# Mutating an antibody against phosphoribosyl-ATP pyrophosphatase

The target was phosphoribosyl-ATP pyrophosphatase from Erythrobacter litoralis: MNTLQRLEATIAARRNADPDSSYVARLNAKGLPKMAEKVGEEATETVIAALTGSDEELVGEGADLIFHLLVLLQARGVSLDQVLAELDRREGLSGLDEKAKRGD

The starting antibody Fv, numbered sequentially along each chain, was: VH: QVQLVQSGAEVKKPGASVKVSCKASGYTFTKYLIHWVRQAPGQGLEWMGYILPEIGLTKYHQNFKDRVTMTRDTSISTAYMELSRLRSDDTAVYYCARFDIGPLGPIGAVYWGQGTTVTVSS VL: DIVMSQSPSSLSASVGDRVTITCKSSQSFPPGSPKSRRLAWYQQKPGKSPKLLIYWVSNRQSGVPDRFSGSGSGTDFTLTISSLQPEDFATYYCQQGSYPPTFGQGTKLEIK

All structures and binding effects here were computed, and none has been tested in the lab.

## Round 1

Light-chain Pro30, which rested against target Tyr23, was mutated to Ile. The variant ranked about level with the starting design, which remained the running best. Its pose was uncertain, so the isoleucine's contacts were unknown.

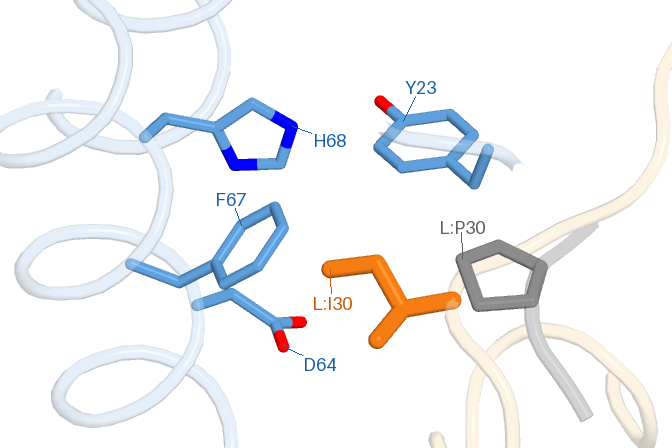
Light-chain Pro30 to Ile, with the old side chain gray, the new one orange, and target Tyr23, Asp64, Phe67 and His68 blue. Only one of the repeated predictions is pictured each time, with dashes for its possible hydrogen bonds; only those that persist from model to model count as bonds in the text.

## Round 2

Heavy-chain Pro103 to Thr and Leu104 to Tyr came with light-chain Pro101 to Leu. Only Pro103 had reached the target, grazing its Ser54, Glu56 and Glu57. Computed binding was essentially unchanged, and the mutations were not kept. The complex could not be placed reliably.

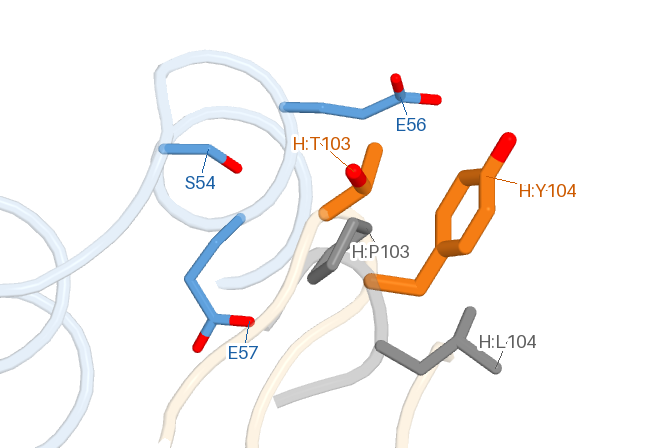
Heavy-chain Pro103 to Thr and Leu104 to Tyr, with target Ser54, Glu56 and Glu57.

## Round 3

Heavy-chain Ile101 to Leu and Pro103 to Thr joined light-chain Arg37 to Gln. Ile101 had brushed target Ile48, Thr52, Gly53 and Glu57, while Arg37 had no consistent partner. The combination ranked lower, with no dependable structure to explain why.

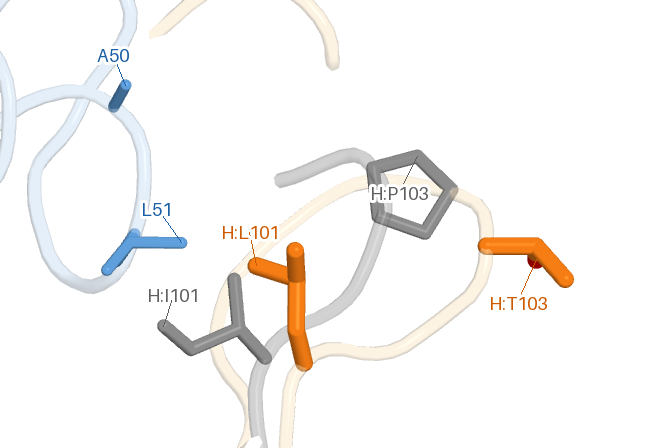
Heavy-chain Ile101 to Leu and Pro103 to Thr near target Ala50 and Leu51, with the old binder overlaid on the new pose.

## Round 4

Heavy-chain Ile101 to Leu and Pro103 to Thr returned alongside heavy-chain Leu104 to Ser, at a position without stable contacts. The variant ranked about the same and was set aside.

Leu101 settled against target Thr52 and Gly53, Thr103 met target Glu56, and Ser104 skimmed target Glu57. Target Ile48 gained heavy-chain Leu52 as a partner but lost light-chain Tyr99, so the changes may have offset one another.

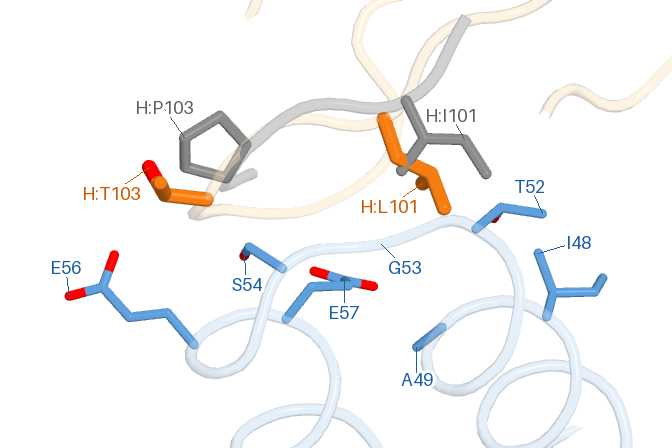
Heavy-chain Ile101 to Leu and Pro103 to Thr, with target Thr52, Gly53, Glu56 and their neighbors.

## Round 5

Heavy-chain Gly105 to Asn accompanied light-chain Pro30 to Val and Tyr99 to Lys. Gly105 had grazed target Glu57, Pro30 had met target Tyr23, and Tyr99 had lain against target Glu45 and Ile48. The result was a predicted loss. Lysine could in principle pair with the nearby acids, but the pose was too doubtful to tell.

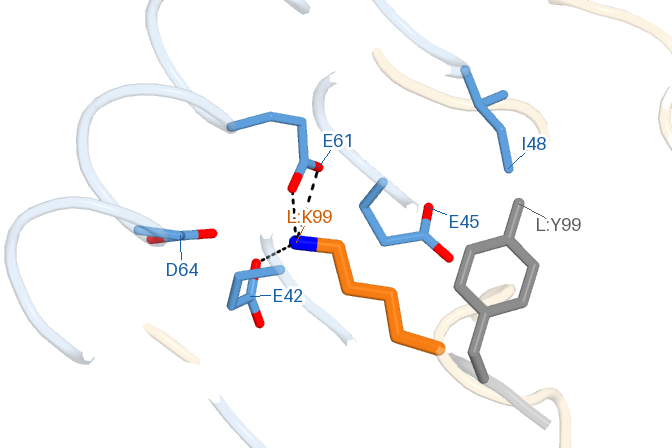
Light-chain Tyr99 to Lys, with target Glu42, Glu45, Ile48, Glu61 and Asp64.

## Round 6

The mutations were heavy-chain Tyr50 to Val and Gly102 to Arg, plus light-chain Arg38 to Ile. Tyr50 had covered target Ile48, Gly102 had brushed target Glu57, and Arg38 had formed a salt bridge with target Glu61. Computed binding went down. No clear pose emerged, though removing both an aromatic contact and a charge pair was a plausible cause.

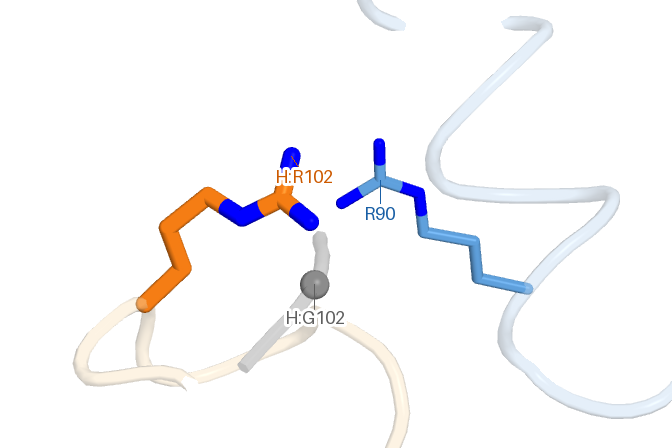
Heavy-chain Gly102 to Arg near target Arg90, with the old binder overlaid on the new pose.

## Round 7

Heavy-chain Gly102 to Lys and Pro103 to Asn were combined with light-chain Ser28 to Trp. The heavy-chain pair had made glancing contacts around target Glu57, as had Ser28 with target Arg26. The set was computed to be unfavorable, and its uncertain placement left the cause open.

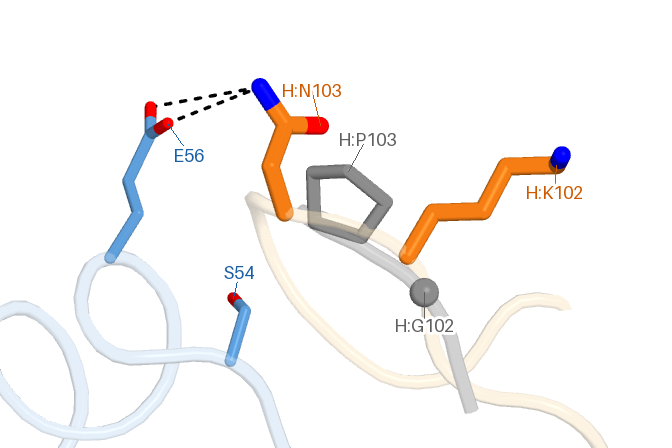
Heavy-chain Gly102 to Lys and Pro103 to Asn, with target Ser54 and Glu56.

## Round 8

Heavy-chain Lys31, in light contact with target Leu51 and Thr52, became Asn. This was predicted to impair binding. The pose became unreliable, which the lysine's faint contacts did not explain.

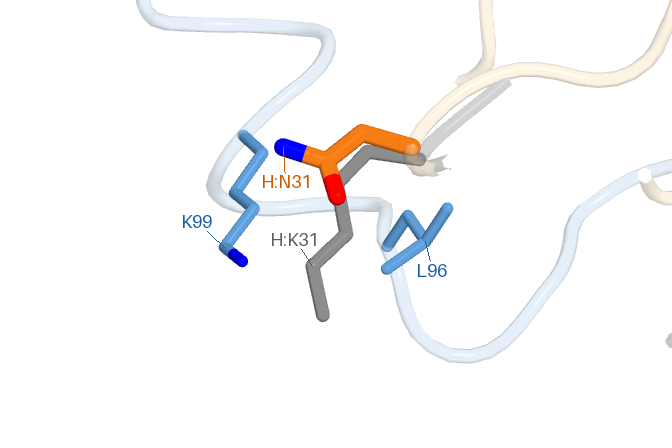
Heavy-chain Lys31 to Asn near target Leu96 and Lys99, with the old binder overlaid on the new pose.

## Round 9

Heavy-chain Lys31 to Phe put an aromatic ring at the same peripheral position. It ranked lower and gave no trustworthy pose. Both replacements removed a positive charge, so the lysine may have offered longer-range attraction to this acidic target surface.

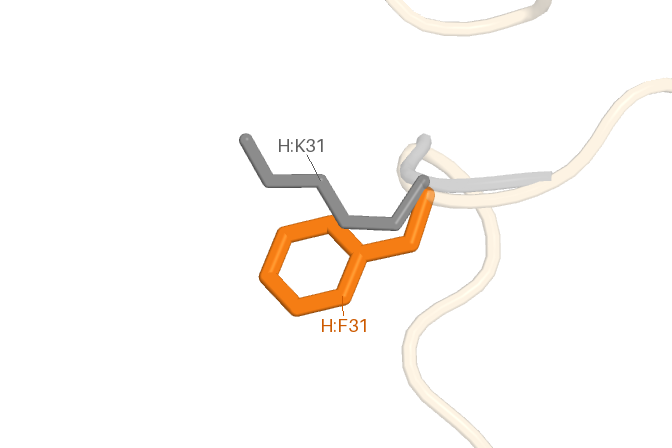
Heavy-chain Lys31 to Phe, with the old binder overlaid on the new pose and no target residue close enough to draw.

## Round 10

Heavy-chain Leu33, which sat against target Ile48, was mutated to Asn. Computed binding fell. The new geometry was unresolved, but a polar amide was probably a poor substitute for leucine beside a hydrophobic side chain.

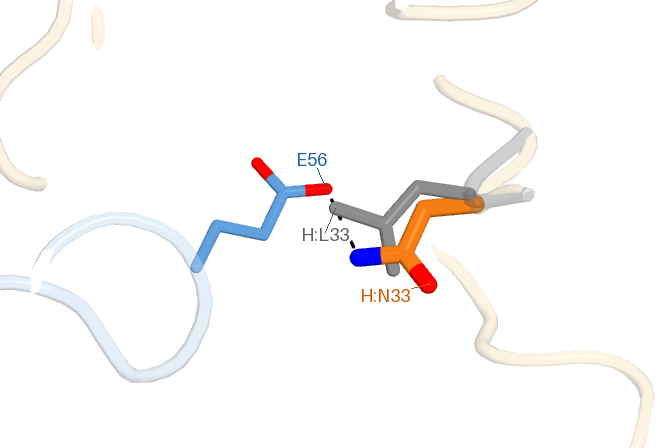
Heavy-chain Leu33 to Asn near target Glu56, with the old binder overlaid on the new pose.

## Round 11

Heavy-chain Gly105 to Arg added a positive charge where glycine had just reached target Glu57. The mutation was a predicted loss, without a well-defined pose. The CDR-H3 loop may have needed glycine's small size or backbone freedom more than another charge.

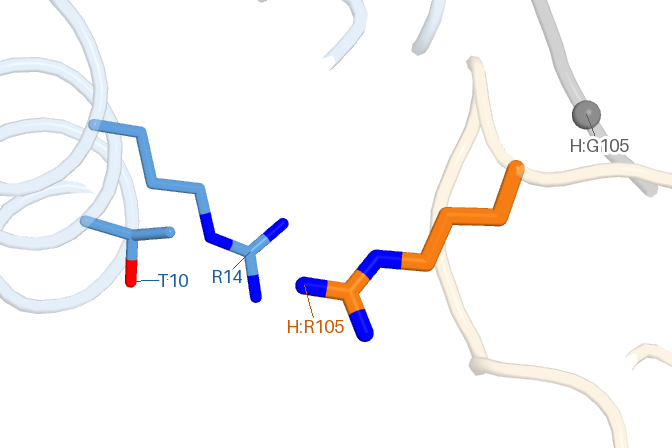
Heavy-chain Gly105 to Arg near target Thr10 and Arg14, with the old binder overlaid on the new pose.

## Round 12

Heavy-chain Tyr50 to Leu and Leu57 to Gln came with light-chain Tyr99 to Ile. Both tyrosines had pressed against target Ile48, and Leu57 had skimmed target Thr44 and Val47. The variant ranked lower. Its contacts could not be trusted, but losing both rings may have loosened the fit around target Ile48.

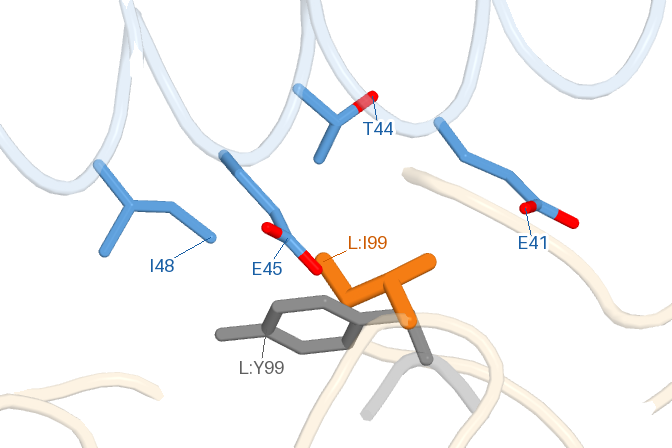
Light-chain Tyr99 to Ile, with target Glu41, Thr44, Glu45 and Ile48.

## Round 13

Heavy-chain Glu54 to Ile and Gly105 to Lys joined light-chain Lys35 to Tyr. The first two had grazed target Leu51 and Glu57, respectively. Lys35 had formed salt bridges with target Glu42, Glu45 and Asp64, despite lying near target Lys38.

The combination was predicted to impair binding, leaving the starting design as the running best. The pose was unclear, and either the lost salt bridges or the replaced glycine could have contributed.

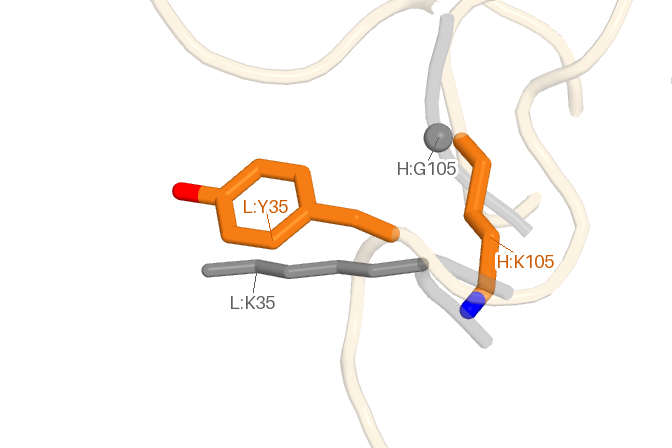
Light-chain Lys35 to Tyr and heavy-chain Gly105 to Lys, with the old binder overlaid on the new pose and no target residue within drawing range.

## Round 14

Heavy-chain Pro103 to Tyr was combined with light-chain Pro30 to Trp and Tyr99 to Arg. The old residues had, respectively, brushed target Ser54, Glu56 and Glu57, rested on target Tyr23, and met target Glu45 and Ile48. Computed binding went up, and this became the running best.

Tyr103 made a backbone hydrogen bond to target Ser54 and leaned on target Glu56. Trp30 spanned target Tyr23 and Phe67. Arg99 kept the tyrosine's contacts and added salt bridges to target Glu45 and Glu57, while light-chain Lys35 gave up its bridge to Glu45. Tryptophan's broad ring likely suited the aromatic patch, and arginine could combine a nonpolar stem with a charged tip, but this round could not separate their contributions.

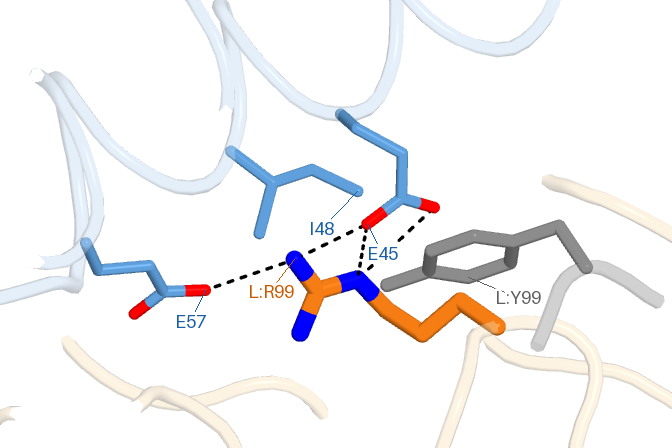
Light-chain Tyr99 to Arg, with target Glu45, Ile48 and Glu57.

## Round 15

Light-chain Trp30 to Pro restored the original residue at the position facing target Tyr23 and Phe67. The predicted loss was large, and the pose was no longer dependable. This lone reversal showed that the running best relied on the tryptophan, probably as an aromatic anchor.

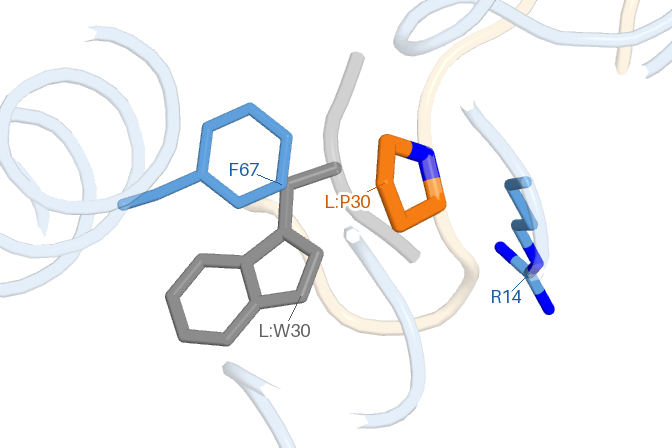
Light-chain Trp30 to Pro near target Arg14 and Phe67, with the old binder overlaid on the new pose.

## Round 16

The light chain received Phe29 to Gly, Trp30 to Pro and Arg99 to Tyr. Phe29 had no lasting target contact, whereas Trp30 had held the aromatic patch and Arg99 had bridged target Glu45 and Glu57. The variant ranked lower than the running best.

Pro30 reached target Tyr23 and Phe67, Gly29 grazed that tyrosine, and Tyr99 shifted to target Glu41. In the heavy chain, Tyr103 lost its contacts, while Leu52, Lys59 and Gly105 picked up target Thr52, Thr44 and Glu57, respectively. These additions apparently did not make up for the missing ring and salt bridges. The milder drop than in round 15 suggested that proline's cost depended on the surrounding sequence.

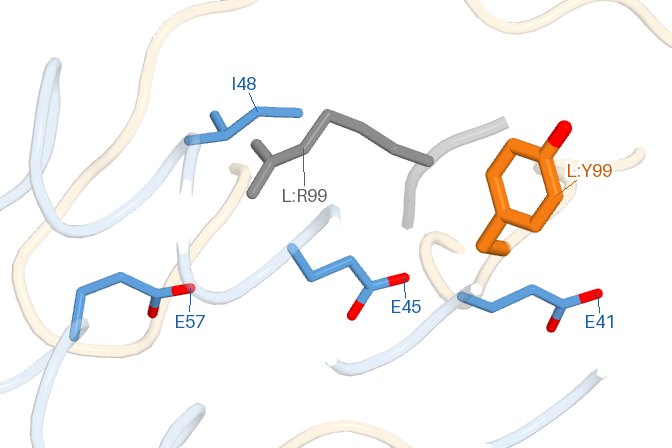
Light-chain Arg99 to Tyr, with target Glu41, Glu45, Ile48 and Glu57.

## Round 17

Heavy-chain Tyr103 to Thr and Leu104 to Tyr accompanied light-chain Phe29 to Gly. Only Tyr103 had steadily engaged the target, through its Ser54 and Glu56. The set was computed to be favorable and was carried forward.

Thr103 preserved both interactions, and Tyr104 also lay against target Glu56. Gly29 brushed target Tyr23 and Arg26, while light-chain Ser28 gained a backbone hydrogen bond to that arginine. Glycine may have let CDR-L1 settle closer, though its effect was not isolated. The same heavy-chain pair had brought no gain in round 2, with a different light chain.

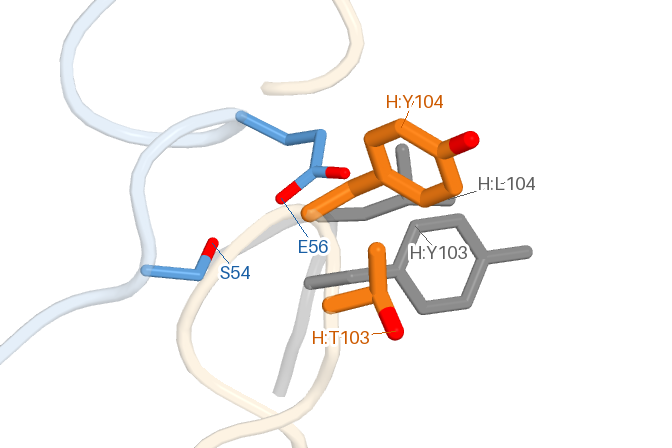
Heavy-chain Tyr103 to Thr and Leu104 to Tyr, with target Ser54 and Glu56.

## Round 18

Light-chain Pro34, which had no regular target partner, was mutated to Arg. This was predicted to improve binding and became the running best. Arg34 only skimmed target Glu56, but light-chain Gln27 gained a hydrogen bond to target Arg26. Attraction to the acidic surface, a loop freed from proline's constraint, or both could account for the gain.

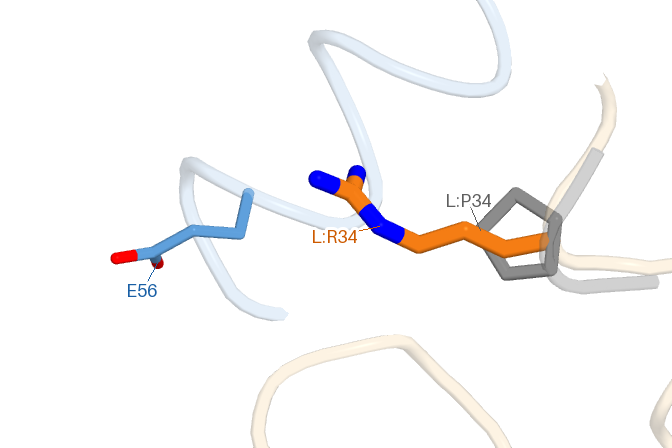
Light-chain Pro34 to Arg, with target Glu56.

## The final design

The round 18 design was the overall best: VH: QVQLVQSGAEVKKPGASVKVSCKASGYTFTKYLIHWVRQAPGQGLEWMGYILPEIGLTKYHQNFKDRVTMTRDTSISTAYMELSRLRSDDTAVYYCARFDIGTYGPIGAVYWGQGTTVTVSS VL: DIVMSQSPSSLSASVGDRVTITCKSSQSGWPGSRKSRRLAWYQQKPGKSPKLLIYWVSNRQSGVPDRFSGSGSGTDFTLTISSLQPEDFATYYCQQGSRPPTFGQGTKLEIK

It carried heavy-chain Pro103 to Thr and Leu104 to Tyr, plus light-chain Phe29 to Gly, Pro30 to Trp, Pro34 to Arg and Tyr99 to Arg. It ranked far higher than the start, and its interface was predicted with moderate confidence.

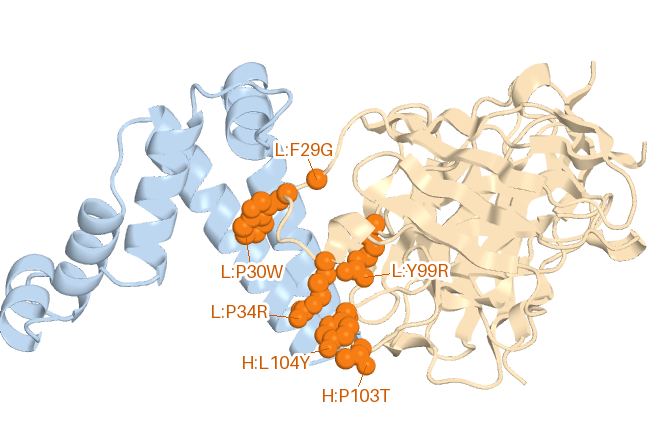
The final complex, with the target pale blue, the binder pale orange and the mutated side chains as orange spheres.

## What this target wants

The predictions favored a large aromatic side chain against target Tyr23 and Phe67. Light-chain Trp30, which also reached target Asp64 in the final model, had the strongest support from a single mutation.

They also favored hydrophobic cover for target Ile48, supplied by heavy-chain Leu33, Tyr50 and Leu57, and for target Leu51, supplied by heavy-chain Leu52 and Ile55.

The target's acids were best matched by well-placed positive charges. In the final model, light-chain Lys35 paired with target Glu42, Glu61 and Asp64, light-chain Arg38 with target Glu61, and light-chain Arg99 with target Glu45 and Glu57. Light-chain Arg34 and heavy-chain Lys31 were preferred at the rim.

Polar contacts completed the modeled site. Heavy-chain Thr103 made a backbone hydrogen bond to target Ser54, as tyrosine also could, and joined heavy-chain Tyr104 against target Glu56. Light-chain Gln27 and Ser28, beside the flexible Gly29, hydrogen-bonded to target Arg26, with Gln27 also reaching target Lys30.

The predictions argued against returning light-chain Trp30 to proline, making heavy-chain Leu33 polar, neutralizing heavy-chain Lys31 or enlarging heavy-chain Gly105. Replacing heavy-chain Tyr50 or Gly102, or light-chain Lys35 or Arg38, also ranked lower, though these were tried only in combinations. Positive charge alone was not enough: every variant that added it to CDR-H3 was a predicted loss.